A review of nanobody swaps against ribosomal silencing factor RsfS

The nanobody covered a patch of ribosomal silencing factor RsfS where helical residues met a stretch of strand and the neighboring loops. Aromatic and aliphatic side chains lay there among polar and charged ones. All structures and outcomes here were computed rather than measured, so every statement about binding is a prediction.

Target sequence: MEEIKITDLSSASPREVADKIIDILDYKDAKGIKLLHVEEKTILADYFVLCNGNSNTQLRSYAGELEYKMGLCNRPPRTIEGYNEASWIVLDFHSVIVHIFNKETRTFYNLEKLWEAATEEDISAQLRKKD

Starting nanobody: EVQLVESGGGLVQPGGSLRLSCAASDYISSFIPMGWYRQAPGKGREFVAAIYSDGSTNYADSVKGRFTISRDNSKNTVYLQMNSLRAEDTAVYYCAAIRDPGKPDIYWGQGTQVTVSS

In silico complex, binder last:
């Protein structure tokens, strides 16, 4: 089991930022982690990272860990929205936006379906091997 | 200020039909999904159906084949046609919408009661 390496991300590329976020979420055992390359579909970011959890406590835990670890990497989120209600939390890292959903909201929004041309990146080799 | 107003609820016998309407205060084409949730007494809100800006739809498994979501842009309204109603469909039905993919804001209506009882 590898611990999350703290590295300086202040000048990192959008993909490097997304990869670190994915590693942190995977270490926290977040479910349904997906990476969407959205640069050609929206001006909001280069990448969306999606995941879901099973409770508002889990969602807050994922958001808090991202804020903490990415802060240590000199790349804190610009904003965190939806934290208190914790049914859908959005962390804005400029070039990367992270969506942490409960399952009901993820189904309703259906972001993956809406952006057919957005290329879902294959991150299977990056995620930890688990049962 | 976005406002969503539901109508069309009521009391209906098992096997019956109702059509719910959701009138929006803003153009419905500006919402990425619009759709319906429901909440039975003592339960959490449950996804029912969504319609997306490209006209595609999504349904909960429990309502597939019985419910149909549609929209009329000229009336600024989204509809839920509910057929073959069952007692388990009894709930308050809420219209819901998302506008901004970068913000976790879901807009909700005040709800309309559907009761399926003999």
């Amino acid at each position: 089991m590898e611990e999350i390496k703290i590295t300086d991300l202040s000048s990192a590329s959008p993909r490097e930022v997304a990869d670190k976020i994915i590693d942190i979420l995977d270490y926290k055992d977040a479910k349904g982690i997906k990476l969407l390359h959205v640069e050609e579909k929206t001006i909001l970011a280069d990448y969306f990272v999606l995941c879901n959890g099973n409770s508002n406590t889990q969602l807050r835990s994922y958001a808090g860990e991202l804020e903490y670890k990415m802060g240590l990497c000199n790349r804190p989120p610009r904003t965190i929205e939806g934290y208190n209600e914790a049914s859908w939390i959005v962390l804005d890292f400029h070039s990367v936006i992270v969506h942490i959903f409960n399952k009901e909201t993820r189904t309703f929004y259906n972001l993956e379906k809406l952006w057919e041309a957005a290329t879902e990146e294959d991150i299977s080799a990056q995620l930890r091997k688990k049962d | 200020e976005v406002q969503l107003v539901e109508s069309g609820g009521g009391l209906v016998q098992p096997g019956g039909s109702l059509r719910l309407s959701c009138a929006a205060s803003d153009y419905i084409s500006s919402f990425i999904p619009m759709g319906w949730y429901r909440q039975a007494p003592g339960k959490g809100r449950e996804f029912v159906a969504a319609i997306y800006s490209d006209g595609s739809t999504n349904y909960a498994d429990s309502v597939k084949g019985r419910f149909t979501i549609s929209r009329d842009n000229s009336k600024n309204t989204v509809y839920l046609q509910m057929n073959s109603l069952r007692a388990e469909d009894t709930a308050v039905y809420y219209c819901a919408a998302i506008r901004d993919p970068g913000k976790p804001d879901i807009y909700w209506g005040q709800g309309t009661q559907v009761t399926v009882s003999s």

Numbering runs sequentially along each chain, without an antibody numbering scheme. Each step made a few swaps in the reference, the best design up to that point. Swapped residues always belong to the nanobody, and the partners they touched belong to the target.

Step 1 was I32M+P33V+P101R. In CDR1, Ile32 lay against the target's Leu114, and Pro33 against Phe108 and Tyr109. In CDR3, Pro101 touched Leu44 and made a backbone hydrogen bond to Tyr109. The set was predicted to be harmless but no real gain, so the starting design remained the reference. Arg101 kept the backbone bond, formed a salt bridge with the target's Glu40 and leaned on Trp115. Met32 only grazed Leu114 and Val33 lost Tyr109, which may have offset those gains.

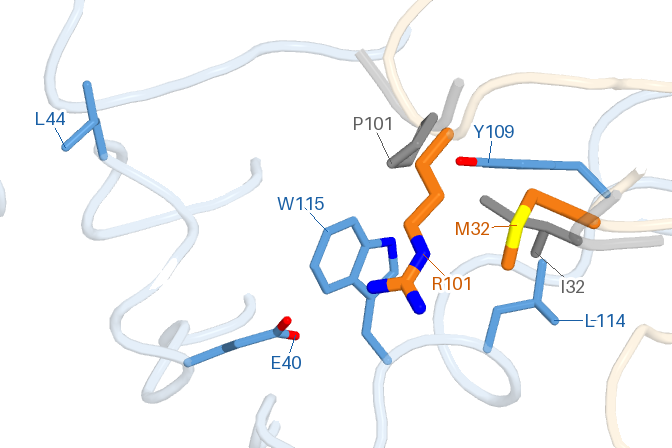
P101R and I32M are shown near the target's Glu40, Leu114 and Trp115, with old side chains gray, new ones orange and target residues blue. These views use one predicted model apiece and draw its polar contacts as dashes; some don't hold up in repeat predictions, and the text doesn't count them.

Step 2, P33V+P101R+G102L, repeated both proline swaps and replaced CDR3's Gly102, which had only brushed the target's Leu44, Glu81 and Val90. This combination was predicted to be helpful and became the reference. Val33 rested on Phe108. Arg101 made the same contacts as in step 1 and added a hydrogen bond to the target's Leu114 backbone. Leu102 settled against Ile43 and Phe48, plausibly covering greasy surface that glycine could not reach. The leucine cannot take sole credit, since this variant also differed from the previous one in keeping Ile32.

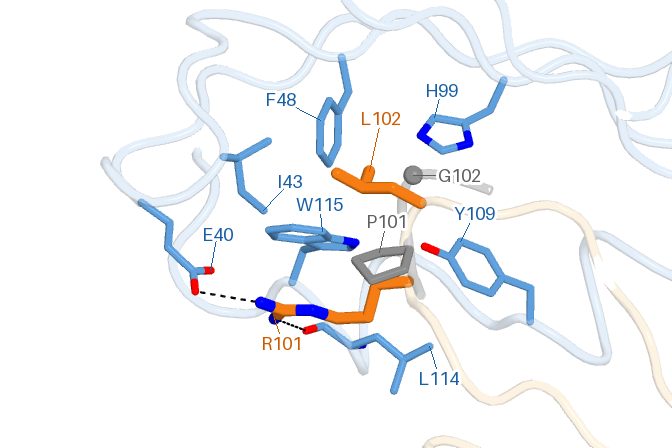
P101R and G102L appear with the target's Glu40, Ile43, Phe48 and Trp115.

Step 3 tried G35Y+Y52D. Gly35 of CDR1 sat at the edge of the target's Phe108, while Tyr52 of CDR2 hydrogen bonded to the Phe108 backbone and lay against Asn110. The pair was predicted to be very harmful. No reliable binding arrangement emerged, so here, as in similar cases, new contacts could not be read. A tyrosine at 35 may have crowded Phe108, and aspartate was probably too short to replace Tyr52.

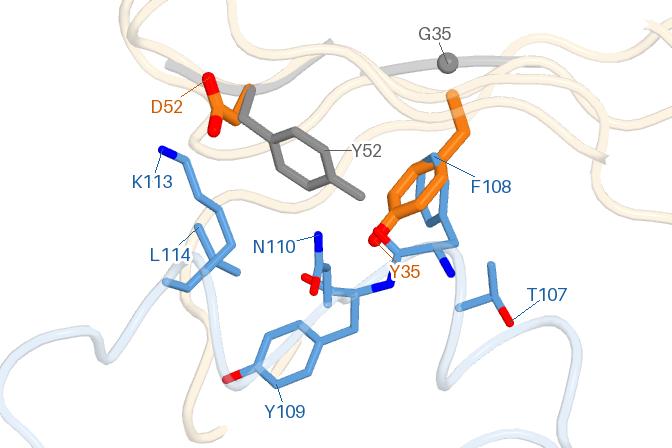
Y52D and G35Y are laid onto the earlier pose, near the target's Phe108 and Asn110.

Step 4 combined Y52F+D54Q+R101Y. Besides Tyr52, it replaced Arg101, the partner of the target's Glu40, and CDR2's Asp54, which formed a salt bridge with Lys113 but lay near the like-charged Glu116. The prediction was strongly harmful, with no trustworthy placement of the nanobody. The swaps removed a hydroxyl and the charges behind both salt bridges. Any relief from repulsion by Glu116 apparently did not compensate.

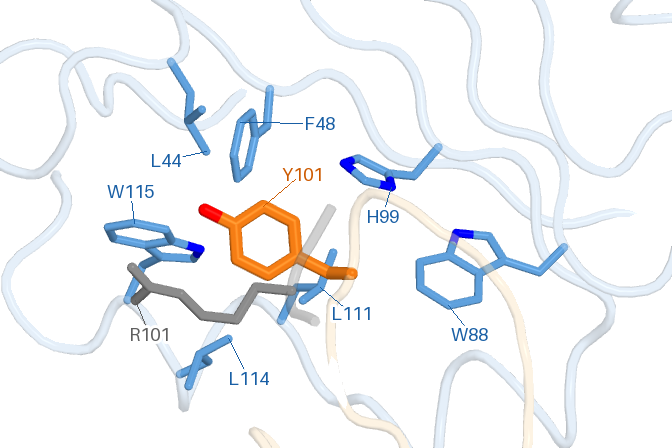
R101Y is shown among the target's Leu44, Phe48, Leu114 and Trp115.

In step 5, I98D+P104W changed the hydrophobic face of CDR3. Ile98 had nestled among the target's Trp88, Phe108 and Tyr109, and Pro104 against Glu81, Gly82, Trp88 and Val90. These swaps were predicted to be severely harmful and left the complex uncertain. Burying a carboxylate among aromatic rings is usually costly, and tryptophan lacks the compact ring with which proline restrains a loop.

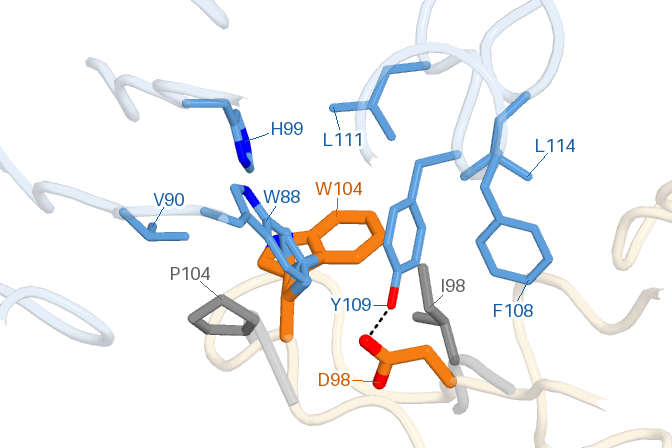
P104W and I98D are drawn with the target's Trp88, Val90, Phe108 and Tyr109.

Step 6, A50V+A96Y+I106F, enlarged three side chains. Ala50 in CDR2 and Ala96 in CDR3 both touched the target's Phe108, and CDR3's Ile106 touched Trp88. The added bulk was predicted to be very harmful, and no dependable pose was found. The small alanines may have left just the room that the Phe108 ring needed.

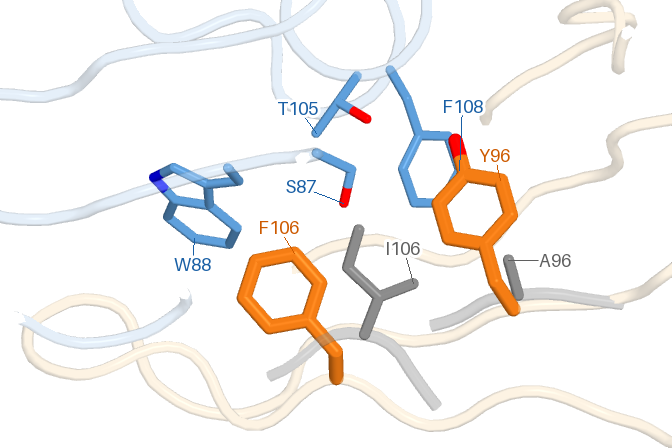
I106F and A96Y are overlaid on the earlier pose, beside the target's Trp88 and Phe108.

Step 7 made I98Y+P104W+I106N, at positions whose original side chains all rested on the target's Trp88. This too was predicted to be highly harmful, without a credible complex. Larger aromatics may not have fitted around Trp88, while asparagine withdrew a nonpolar contact. Because P104W was shared with step 5, it could have explained both results regardless of position 98.

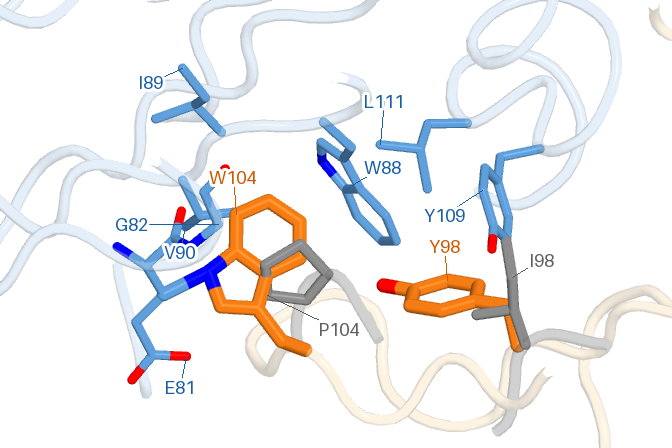
P104W and I98Y appear near the target's Glu81, Trp88, Val90 and Tyr109.

Step 8 was V33T+A50F+A96S. Val33, Ala50 and Ala96 all bordered the target's Phe108. The predicted effect was harmful by a wide margin, and the pose became unreliable. Phenylalanine at 50 could have competed for the space of the target's ring, while threonine and serine put hydroxyls into a nonpolar lining.

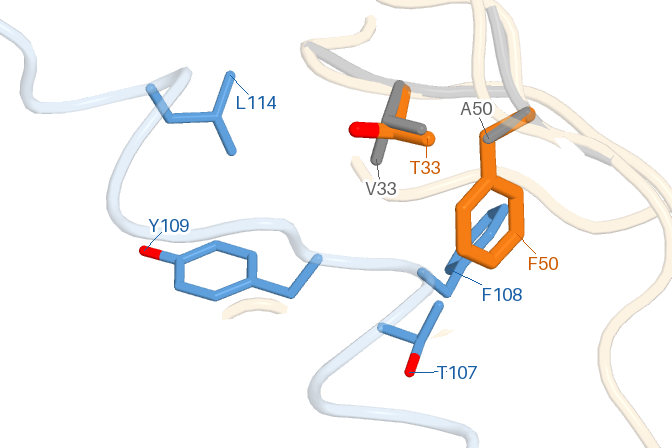
A50F and V33T are placed on the earlier pose, around the target's Phe108.

Step 9, I32A+I98V+I106V, shortened three isoleucines. In the reference, Ile32 touched the target's Tyr109 and Leu114, Ile98 the aromatic cluster, and Ile106 the Trp88 ring. Trimming them was predicted to be very harmful, with no well-defined binding mode. The side chains stayed nonpolar, so the likely cost was several small gaps opening at once.

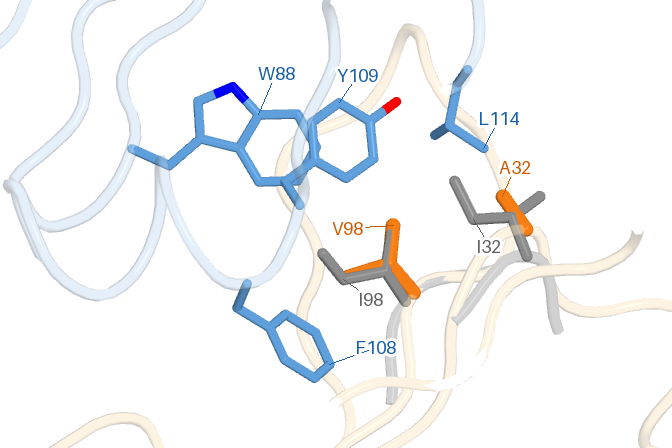
I98V and I32A are shown with the target's Trp88, Phe108, Tyr109 and Leu114.

Step 10 paired I98P+D100A in CDR3. Ile98 contacted the target's Trp88, Phe108 and Tyr109, whereas Asp100 merely skimmed Trp88. The result was predicted to be strongly harmful, and the nanobody could not be placed with confidence. Proline may have both reduced the packing and bent the backbone, though Asp100 could also have helped shape the loop.

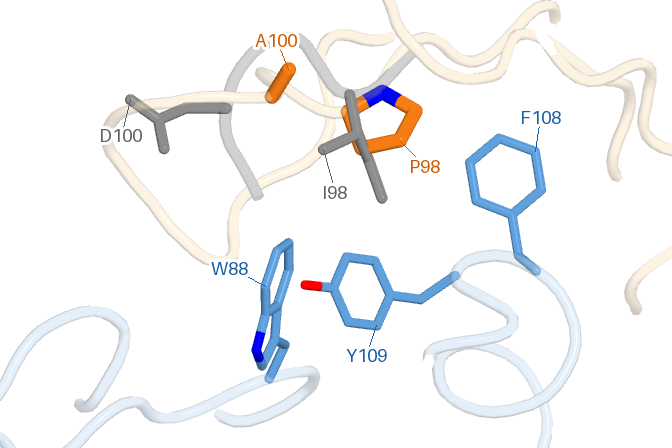
I98P and D100A are superposed on the earlier pose, by the target's Trp88, Phe108 and Tyr109.

Step 11 brought A96S+D100S+P104F. Ala96 had touched the target's Phe108, Asp100 the fringe of Trp88, and Pro104 the patch around Trp88 and Val90. Together they were predicted to be very harmful, again without a reliable structure. Loss of the proline's shape was a plausible cause, but serine at 96 had also been present in step 8.

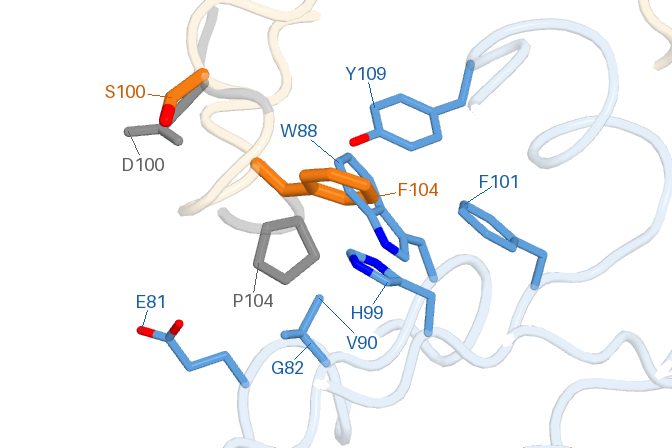
P104F and D100S are set on the earlier pose, near the target's Glu81, Trp88 and Val90.

Step 12 was I32M+D105N. Ile32 lay on the target's Tyr109 and Leu114, and CDR3's Asp105 made only glancing contact with Trp88. The pair was predicted to be helpful and was carried forward as the reference. Met32 kept Leu114 but not Tyr109, and Asn105 remained peripheral. Elsewhere the nanobody's Arg101 gained packing on Leu114, while its framework Tyr37 lost a hydrogen bond to the target's Glu104 backbone. These contacts did not clearly explain the gain. Removing a negative charge near an acidic part of the target may have contributed, but neither swap was tested alone.

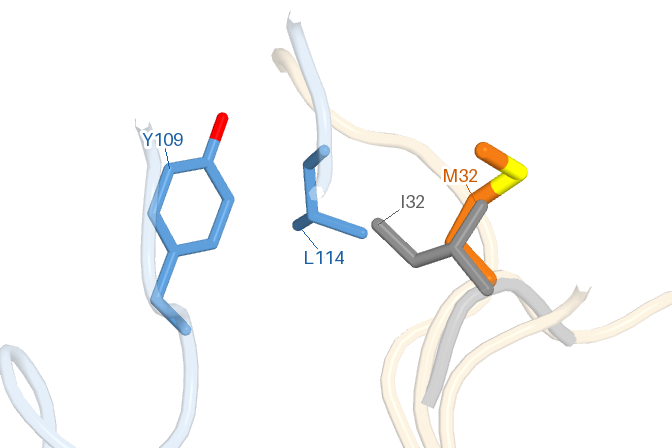
I32M is shown beside the target's Tyr109 and Leu114.

Step 13 tried N58K+R101S+P104A. CDR2's Asn58 hydrogen bonded to the target's Thr107 backbone, Arg101 spanned Glu40, Tyr109, Leu114 and Trp115, and Pro104 sat on Trp88 and its neighbors. The changes were predicted to be severely harmful and gave no convincing pose. Serine could not match arginine's reach or charge, and lysine may not have reproduced the asparagine's bond. Alanine's presence suggested that excess bulk was not the only possible problem at 104.

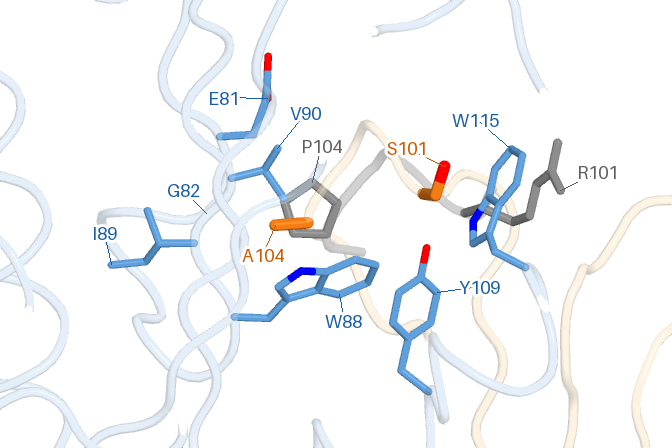
R101S and P104A are drawn with the target's Glu81, Trp88, Tyr109 and Trp115.

Step 14 made S56R+D100R+N105D. CDR2's Ser56 touched and hydrogen bonded to the target's Lys113, while Asp100 and Asn105 only grazed Trp88. The set was predicted to be harmful, though less so than the other losses. Arg56 still lay on Lys113 and now bonded to its backbone, Arg100 stayed marginal, and Asp105 had no stable partner. The nanobody's Tyr37 gained packing on Glu104, but Arg101 lost its packing on Leu114. Placing arginine beside lysine, or restoring the charge at 105, may have accounted for the decline.

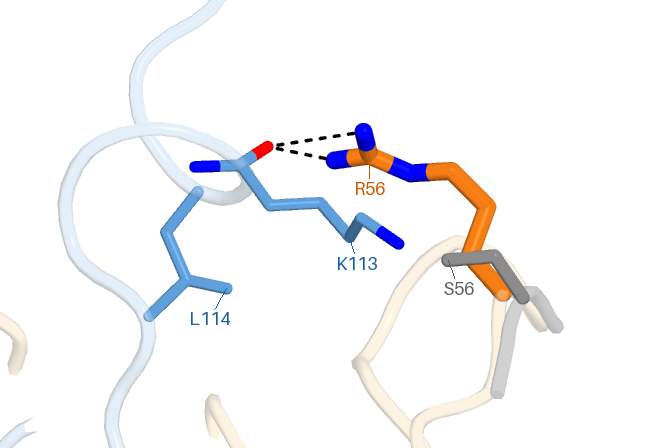
S56R appears next to the target's Lys113 and Leu114.

Step 15 was V33L+I98M+N105V. Val33 rested on the target's Phe108 and Leu114, Ile98 among the aromatic rings, and Asn105 at the margin of Trp88. Predictions rated the set very harmful, with the binding mode unresolved. All the new residues were nonpolar, which suggested that shape mattered as well as greasiness at 33 or 98.

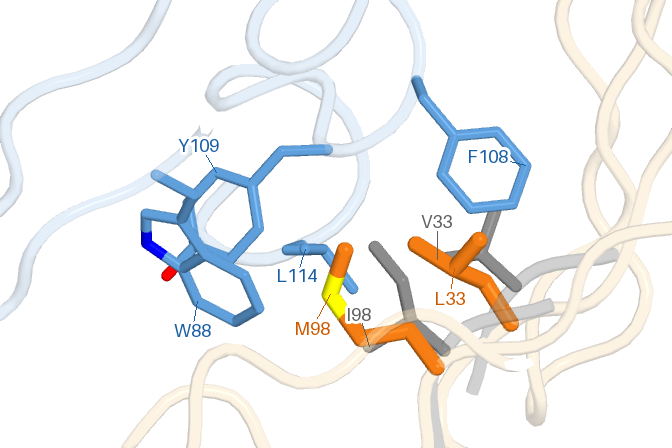
I98M and V33L are shown against the target's Trp88, Phe108 and Leu114.

Step 16 combined Y52L+R101P+P104L. Tyr52 bonded to the target's Phe108 backbone and touched Asn110, Lys113 and Leu114, while Arg101 paired with Glu40 and Pro104 covered Trp88 and Val90. The outcome was predicted to be strongly harmful, and no secure pose remained. Proline at 101 had been tolerated in the starting design, so losing the tyrosine's bond or the ring at 104 probably added to any cost of removing arginine.

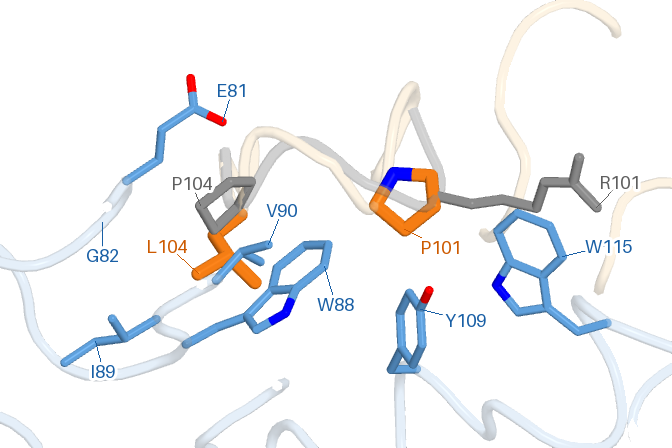
R101P and P104L are laid over the earlier pose, near the target's Trp88, Val90 and Trp115.

Step 17 tried N58Y+A97G+I106S. Asn58 bonded to the target's Thr107 backbone, CDR3's Ala97 lightly touched Phe108, and Ile106 now only brushed Trp88 and Thr105. The swaps were predicted to be very harmful, leaving the complex poorly defined. Tyrosine may have broken the bond to Thr107, and the smaller residues may have loosened the base of CDR3.

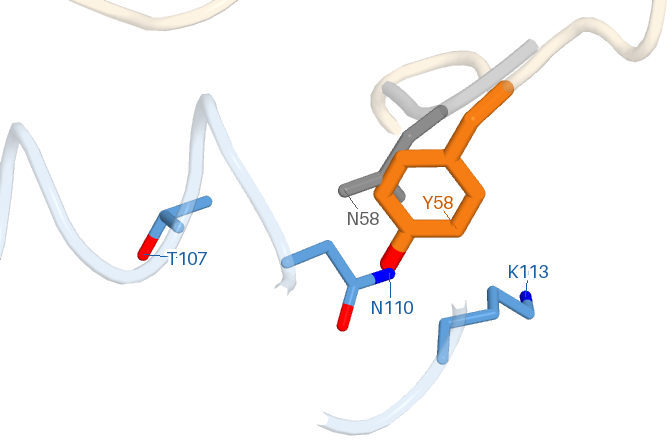
N58Y is drawn with the target's Thr107, Asn110 and Lys113.

The best design overall came from step 12 and carried I32M+P33V+P101R+G102L+D105N. It was predicted to bind far better than the start, with moderate confidence in the modelled interface.

Final nanobody: EVQLVESGGGLVQPGGSLRLSCAASDYISSFMVMGWYRQAPGKGREFVAAIYSDGSTNYADSVKGRFTISRDNSKNTVYLQMNSLRAEDTAVYYCAAIRDRLKPNIYWGQGTQVTVSS

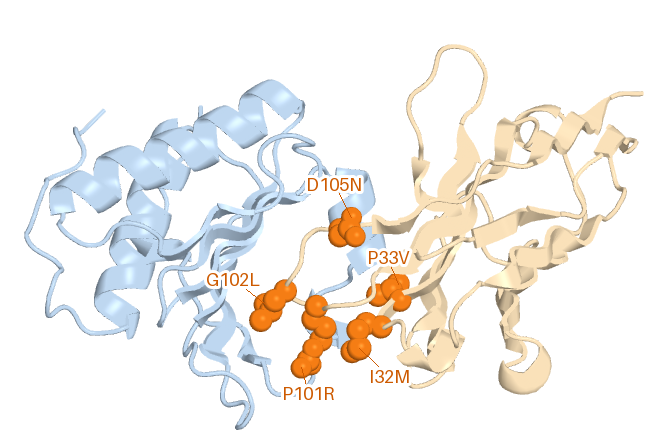
The whole final complex shows the target in pale blue, the nanobody in pale orange and the side chains changed from the start as orange spheres.

The predictions favored a close nonpolar fit around the target's Phe108, Tyr109 and Trp88. The nanobody's Val33, Ala50, Ala96 and Ile98, with framework Tyr37 and Phe47, surrounded Phe108. Ile98 also reached Tyr109 and Trp88, and Pro104 covered Trp88 and Val90. Beside this core, the favored design had a long cation at 101 for the target's Glu40 and Trp115, leucine at 102 against Phe48 and Trp115, methionine at 32 on Leu114, and a neutral residue at 105.

Polar partners completed the modelled interface. The nanobody's Tyr52 and Asn58 bonded to the target's backbone at Phe108 and Thr107, Asp54 and Ser56 engaged Lys113, and Lys103 paired with Glu81. In the framework, Tyr37 bonded to Thr105 and the Phe47 backbone to Glu104.

The predictions argued against extra bulk or polarity around the target's Phe108, a positive charge beside its Lys113, and replacement of the nanobody's Tyr52, Asn58, Ile98, Arg101, Pro104 or Ile106. Because every swap came with others, these cautions apply most firmly to the combinations tried and only tentatively to single positions.